The starting design was a nanobody modelled against an acyl carrier protein from an unclassified Streptomyces. Everything said here about binding was inferred from computed structures, with nothing measured.

Target sequence: MTDLDRSTLLDQLLRYVREELATGVPSDLITADSQLLELGVLDSVRTARLLAHIRTTYGVRVPPVHMTGEHFRTPATITDLILRLGSQTASL

Starting nanobody: QVQLQESGGGLVQAGGSLRLSCAASGSLFDILMRGWYRQAPGKQRELVAAITSGGKLLYANSVKGRFTISRDNAANTVYLQMNSLKPEDTAVYYCNVRKALGPLDYIDYWGQGTQVTVSS

Backbone model:
């Protein structure tokens, strides 16, 4: 996975979060800087779904060492993680 | 364990006001968020307003400018001031405390719910 455009990836991720993960949370409250654990958008199960989505859609595997609260804090930090892992050719 | 007690609901005419209170007791550490959800008949419970651990205030678009969330930390109490009430605000209102269980998990505690009914 190379040459991902950050703004496009962030927009796609926001759409996925709003549509697939955020039951009971108004979509307008979910922005690039929204803290997903605080909003109840991520928990252990929904994080696993998100990881599977990232792998199937972008070809990026997130190693367990990077599955941290800081990396998964907001849609923006998740986007930056995907870009970093993709640019390191860690997609192999 | 967290215990939550809501009060302040009732019947009010459209355009009126109500103030909901939620007193919390128990283990009040690792709090991510305190807030209010509501559930109208046949609908999913939805977030109305919240105060995050960082002090950020969040409001659903449907209530912005009409509802105000606030807190009194000394009393462990969160309030929802509801002004300019509309019939579509009719719902059971639940206060909520969200605690972190780990870096990627949480648990919700809920009050018993208080009915708010807005007549035209």

Residues are numbered sequentially along each chain, not by an antibody scheme. The binder's L32 in CDR1 lay against target L37 and E38, while in CDR2, T52 packed against E38 and S53 hydrogen-bonded to it. In CDR3, R98 bonded to the backbone of target E38 and L39. Binder L104 made a backbone-to-backbone hydrogen bond with target S44 and rested on M67 and F72, and binder D105 also bonded to S44. Binder Y106 covered target L37, G40, L42 and D43. From the framework, L47 reached target G24 and L29, and N61 reached target D28.

## Mutant 1: positions 58 and 103

Changing L to F at position 58 in CDR2 and P to V at position 103 in CDR3 left predicted binding about the same. Both original residues had only grazed the target. The phenylalanine now packed against target S34 and L39, and the valine against T68, but the added contact brought no clear benefit. The starting design stayed in place.

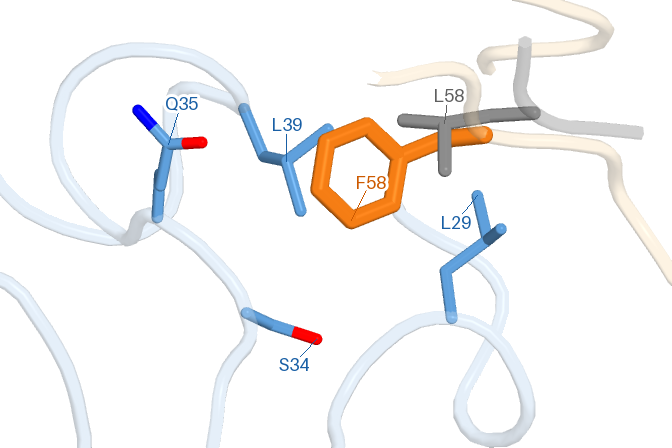
L to F at binder position 58 near target L29, S34, Q35 and L39, with the old side chain gray, the new one orange and target residues blue. In every panel, a dashed line is a polar contact in that particular model; the text follows the consensus of the predictions, so the two can differ.

## Mutant 2: positions 98 and 104

With R to N at position 98 and L to A at position 104, the mutant came out far behind in the prediction. It had no reliable pose and was dropped. Asparagine probably could not reach the target backbone as arginine had, and alanine offered little to cover target M67 and F72. Either loss could have been responsible.

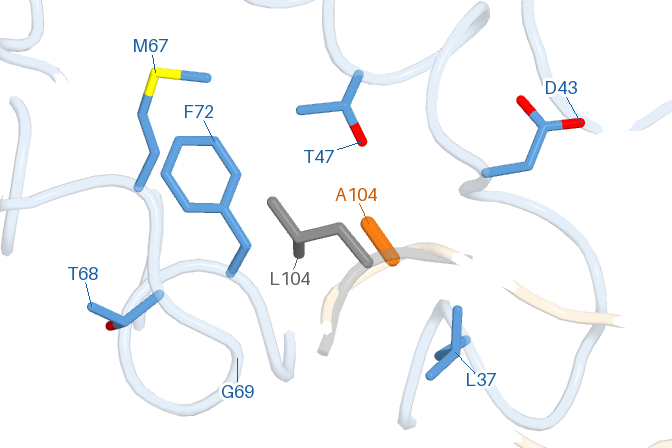
L to A at position 104, overlaid on the earlier pose near target L37, T47, M67 and F72.

## Mutant 3: positions 33 and 106

M to L at position 33 in CDR1, together with Y to F at position 106, made predicted binding stronger. Residue 33 only brushed target E38 before and after. F106 kept the tyrosine's packing on target L37, G40, L42 and D43 but lost its hydrogen bonds to the G40 backbone and R46. Those bonds were apparently dispensable, though the contacts did not explain the gain. This became the best design so far.

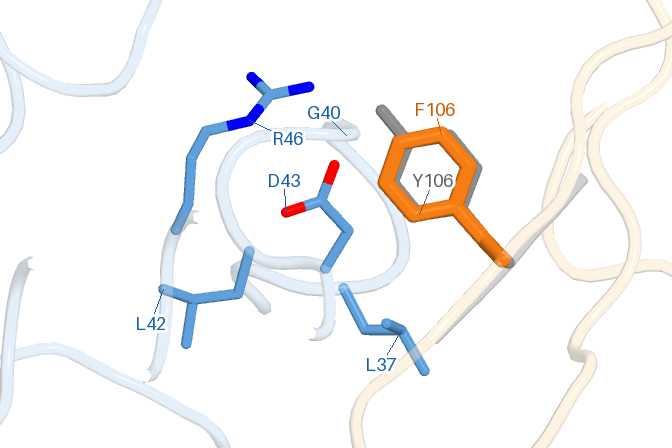
Y to F at position 106, beside target L37, G40, L42, D43 and R46.

## Mutant 4: positions 32 and 98

Predicted binding was far weaker after L to M at position 32 and R to S at position 98. The mutant could not be placed with confidence and was set aside. Methionine preserved hydrophobic character beside target L37, whereas serine was probably too short to replace arginine's bonds to the target backbone. That made position 98 the likelier cause, without isolating it.

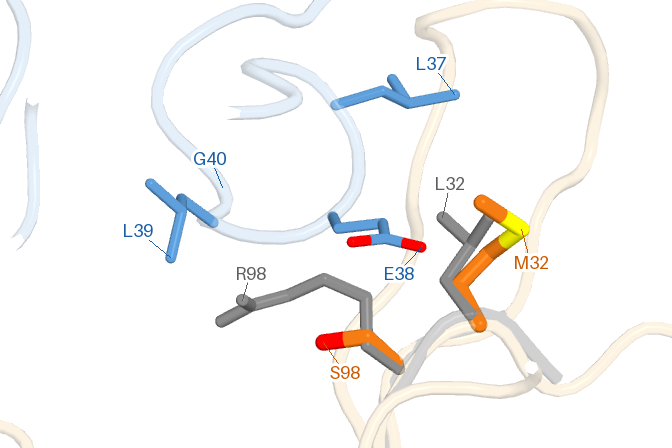
R to S at position 98 and L to M at position 32, overlaid on the earlier pose near target L37, E38, L39 and G40.

## Mutant 5: positions 32 and 104

The pairing of L to Y at position 32 and L to K at position 104 fell far behind in the prediction. No dependable pose emerged, and neither substitution was kept. Tyrosine added bulk where leucine had fitted against target L37 and E38, while lysine brought a charge to the nonpolar M67 and F72.

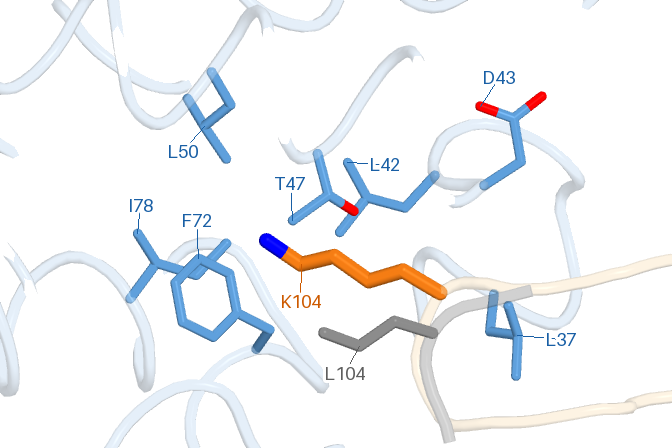
L to K at position 104, overlaid on the earlier pose near target L37, T47, L50 and F72.

## Mutant 6: positions 59 and 98

Y to F at position 59 in CDR2, with R to Y at position 98, gave much weaker predicted binding. The pose was uncertain and the mutant was discarded. Y59 had only skimmed target D28 and L29, so the larger loss was plausibly R98, whose flexible, charged side chain a rigid ring would mimic poorly.

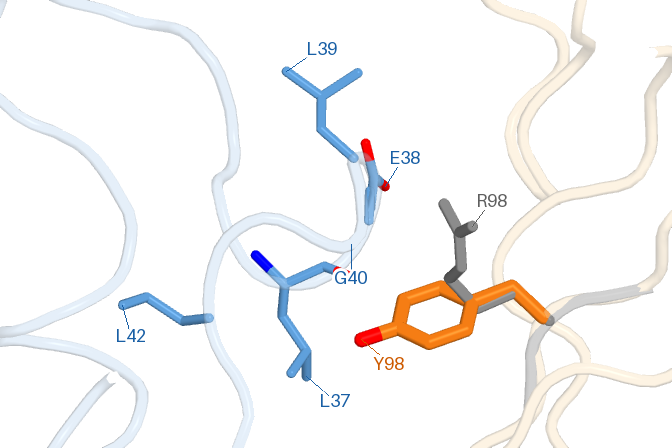
R to Y at position 98, overlaid on the earlier pose near target E38, L39 and G40.

## Mutant 7: position 98

On its own, R to K at position 98 came out level with the best design so far. Lysine packed on target L39 and G40 without arginine's hydrogen bonds to the backbone, and binder N61 gained a backbone bond to target D28. A long, positive side chain may therefore have mattered more than those particular arginine bonds. Arginine was retained.

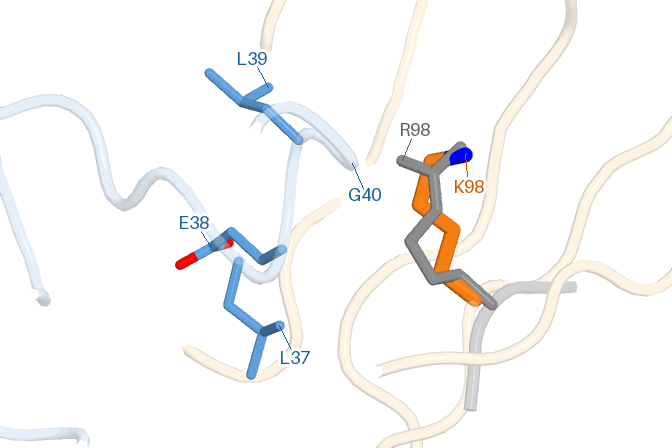
R to K at position 98, beside target L37, E38, L39 and G40.

## Mutant 8: position 104

The single substitution L to K at position 104 made predicted binding far weaker. It left no credible pose and was rejected. Leucine had sat against target M67 and F72, where burying a charge would probably be costly. This substitution alone could account for the result of mutant 5.

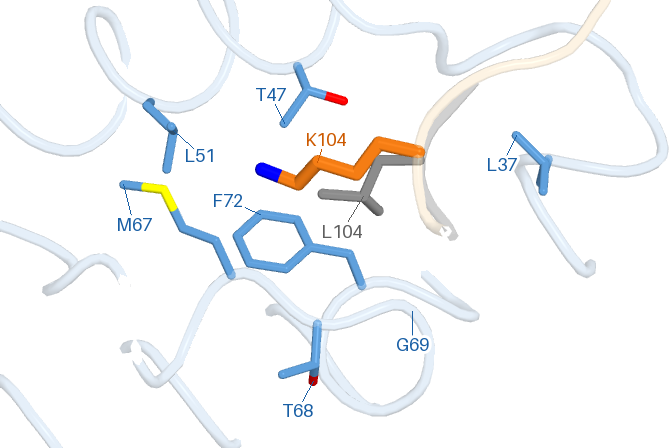
L to K at position 104, overlaid on the earlier pose near target T47, L51, M67 and F72.

## Mutant 9: positions 98 and 104

Combining R to K at position 98 with L to F at position 104 made little difference to predicted binding. F104 kept the backbone bond with target S44 and extended its packing from M67 and F72 to T47 and T68. Binder D105 no longer sat close to the like-charged target D43, while F106 lost contact with target L42. The ring was accommodated, but the pair was not carried forward.

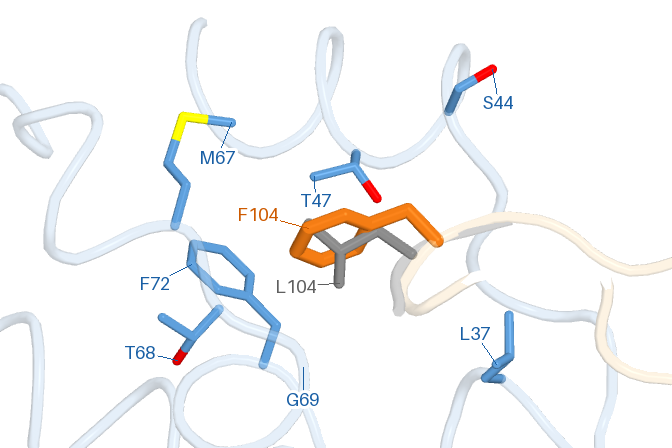
L to F at position 104, among target S44, T47, M67, T68 and F72.

## Mutant 10: position 32

L to K at position 32 put the mutant far behind in the prediction. Leucine had packed against target L37 and E38, whereas lysine left L37 and hardly reached E38, despite their opposite charges. Nonpolar packing seemed to be what this position supplied, and leucine stayed.

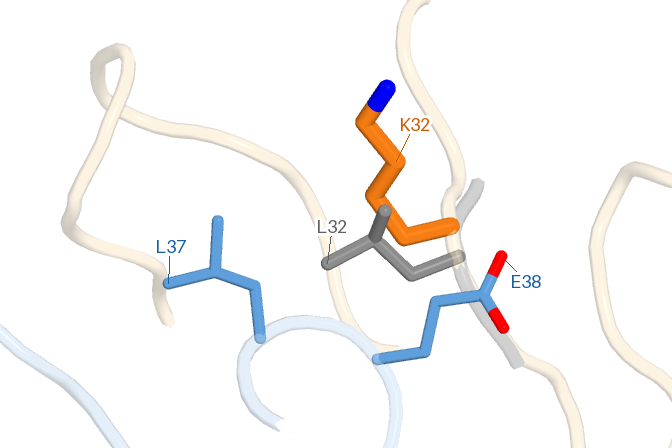
L to K at position 32, beside target L37 and E38.

## Mutant 11: positions 98 and 106

After R to L at position 98 and F to L at position 106, predicted binding was much weaker. The mutant had no trustworthy pose and was dropped. It lacked both the positive side chain near target E38 and L39 and the ring lying across L37 and G40, and the two effects could not be separated.

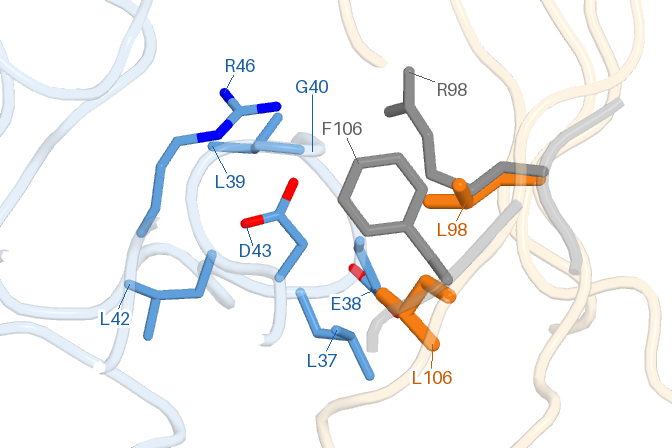
F to L at position 106 and R to L at position 98, overlaid on the earlier pose near target L37, E38, G40 and L42.

## Mutant 12: position 52

T to V at position 52 came out ahead in the prediction. Both residues packed on target E38, and the neighboring binder S53 regained the hydrogen bond to E38 seen at the start. Valine has threonine's shape with a methyl replacing the hydroxyl, which may have better suited the nonpolar stem of the glutamate. This became the best design so far.

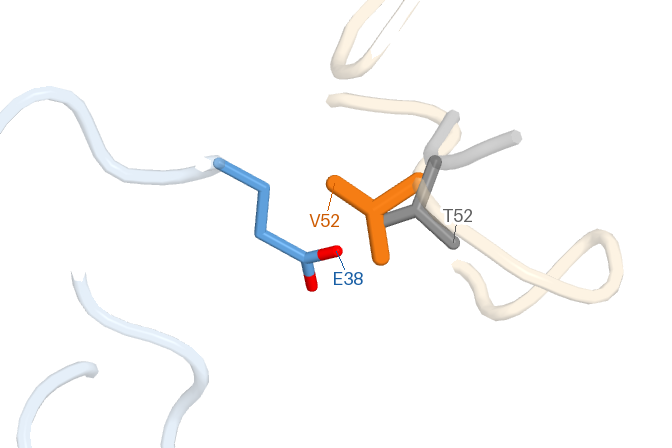
T to V at position 52, beside target E38.

## Mutant 13: positions 52 and 53

Predicted binding weakened with V to K at position 52 and S to H at position 53. K52 still packed on target E38 and added a salt bridge to it, but H53 lost serine's hydrogen bond and made no consistent contact. The new charge pair apparently did not make up for what was lost, and neither substitution was kept.

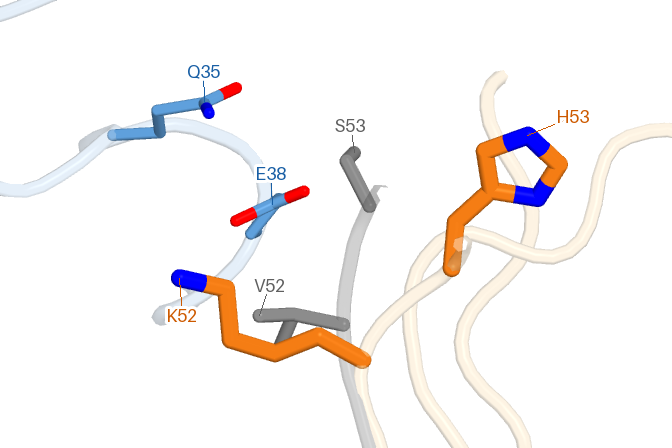
V to K at position 52 and S to H at position 53, near target Q35 and E38.

## Mutant 14: positions 104 and 105

L to F at position 104 plus D to S at position 105 gave stronger predicted binding. F104 again spread over target T47, M67, T68 and F72 and kept the backbone bond with S44. S105 gave up aspartate's bond to target S44 and only brushed L37, while binder F106 lost contact with target L42 and D43.

Broader packing and the removal of an acid near target D43 may both have helped. However, F104 had brought no gain alongside K98, and S105 was not tried alone, so the credit belonged to the pair. It was carried into the best design so far.

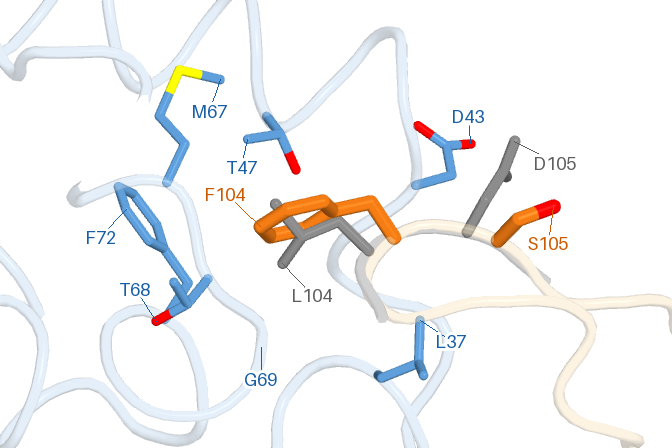
L to F at position 104 and D to S at position 105, near target D43, T47, M67, T68 and F72.

## Mutant 15: position 59

With Y to M at position 59, predicted binding was essentially unchanged. Either side chain only grazed target D28 and L29. Binder E46 gained contact with target G24, while binder A60 and F106 lost theirs with target P26 and L37. The position looked peripheral, and tyrosine remained.

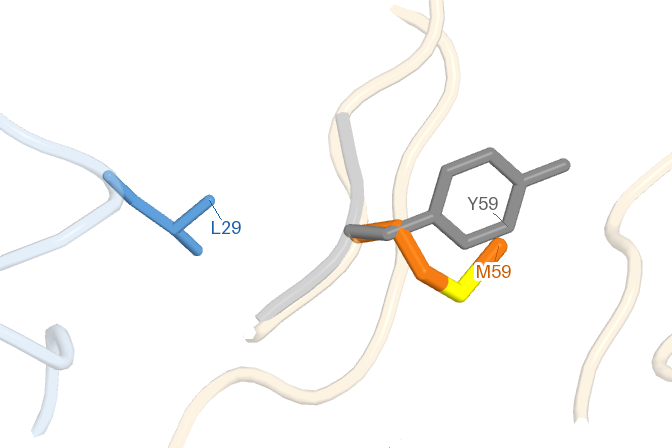
Y to M at position 59, beside target L29.

## Mutant 16: positions 32 and 103

The mutant carrying L to Y at position 32 and P to A at position 103 came out behind in the prediction. Y32 still packed on target L37 and E38, but A103 lost proline's light contact with L37 and G69. Binder V52 also slipped from target E38, and F106 from target L37. The larger ring may have displaced its neighbors, or losing proline may have loosened CDR3. Both substitutions were dropped.

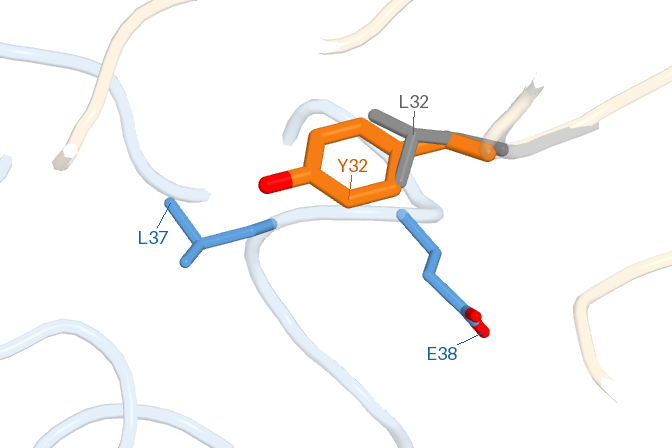
L to Y at position 32, beside target L37 and E38.

## Mutant 17: positions 33 and 106

L to T at position 33 and F to Y at position 106 weakened predicted binding. T33 and Y106 added hydrogen bonds to the target backbone at E38 and G40, respectively, but framework residues A60 and N61 lost hold of target P26 and D28. As in mutant 3, the less polar pair was favored, perhaps because burying hydroxyls cost more than their bonds returned. L33 and F106 stayed.

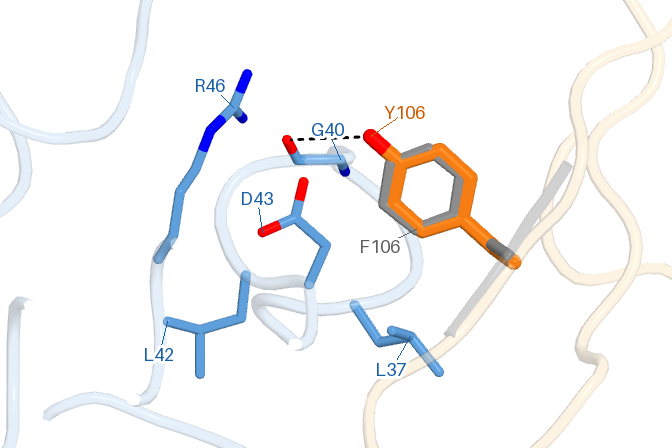
F to Y at position 106, beside target L37, G40, L42, D43 and R46.

## Mutant 18: positions 32 and 52

Predicted binding was far weaker with L to D at position 32 and V to T at position 52. No convincing pose was found, and the mutant was discarded. Threonine had been compatible with the pose earlier, which pointed to the aspartate. It would have removed packing on target L37 and placed a negative charge beside E38.

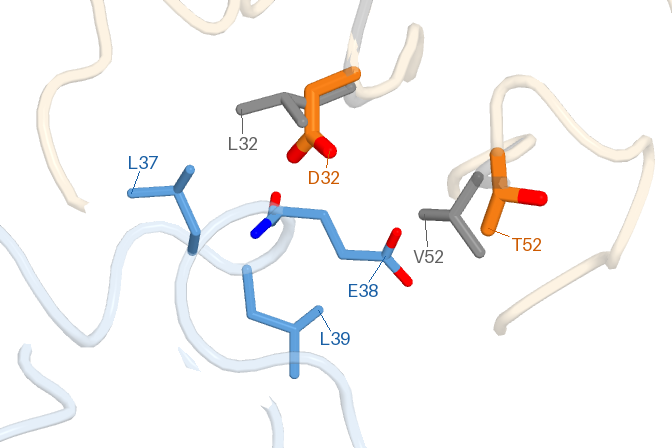
L to D at position 32 and V to T at position 52, overlaid on the earlier pose near target L37, E38 and L39.

## Mutant 19: positions 103 and 104

P to I at position 103, with F to Y at position 104, came out far behind in the prediction. I103 made only glancing contact, as proline had. Y104 kept its bond with target S44 and its packing on T47 and F72, but traded packing on M67 and T68 for hydrogen bonds to their backbone. A buried hydroxyl or an altered loop may have been costly, though the contacts did not explain so large a drop. Neither substitution was kept.

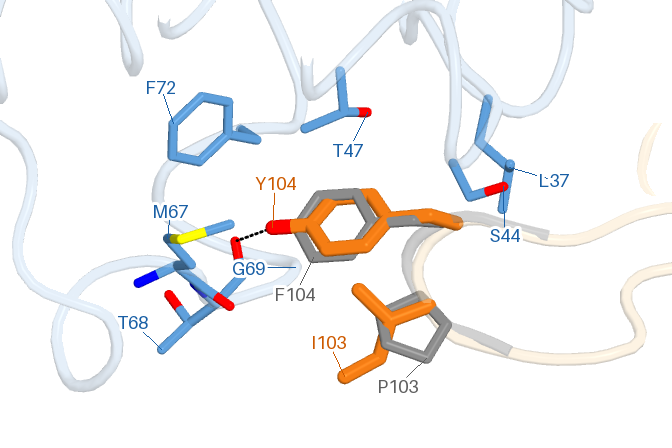
F to Y at position 104 and P to I at position 103, near target T47, M67, T68 and F72.

## The final design and what the target favored

The best design overall was mutant 14, which came out far ahead of the start in the prediction and had a confidently modelled interface. It carried M to L at position 33, T to V at position 52, L to F at position 104, D to S at position 105 and Y to F at position 106.

Final sequence: QVQLQESGGGLVQAGGSLRLSCAASGSLFDILLRGWYRQAPGKQRELVAAIVSGGKLLYANSVKGRFTISRDNAANTVYLQMNSLKPEDTAVYYCNVRKALGPFSFIDYWGQGTQVTVSS

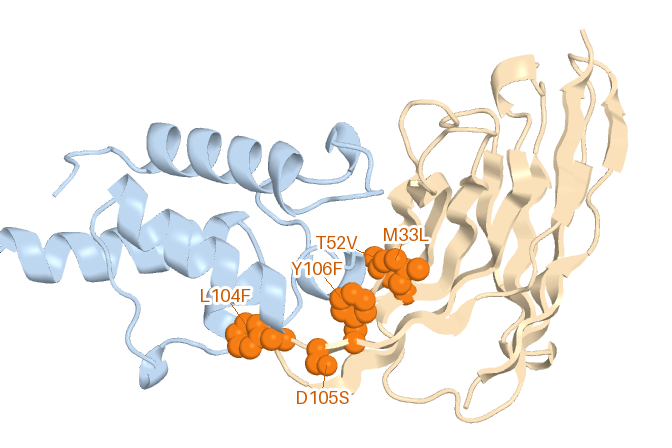
The whole final complex, with the target pale blue, the binder pale orange and side chains that differ from the start as orange spheres.

Around the target's helical L37 and E38, the predictions favored leucine at binder position 32, valine at 52 and a small hydrogen-bonding serine at 53. Position 98 appeared to need a long, positive side chain near target L39 and G40. Arginine and lysine both served, while every other replacement, always tested with a second substitution, lost the pose.

At position 104, the predictions favored a large nonpolar residue against target M67 and F72, best as phenylalanine paired with serine at 105. Phenylalanine at 106 covered target L37 and G40 and was preferred together with leucine at 33. Framework residues Q44, L47, A60 and N61 supported the interface along target T23 to L29, but were never varied.

The predictions argued against charge at positions 32 and 104 and, less directly, against hydroxyls on the rings at 104 and 106. Extra hydrogen bonds or a salt bridge did not strengthen predicted binding when existing contacts were lost along the way.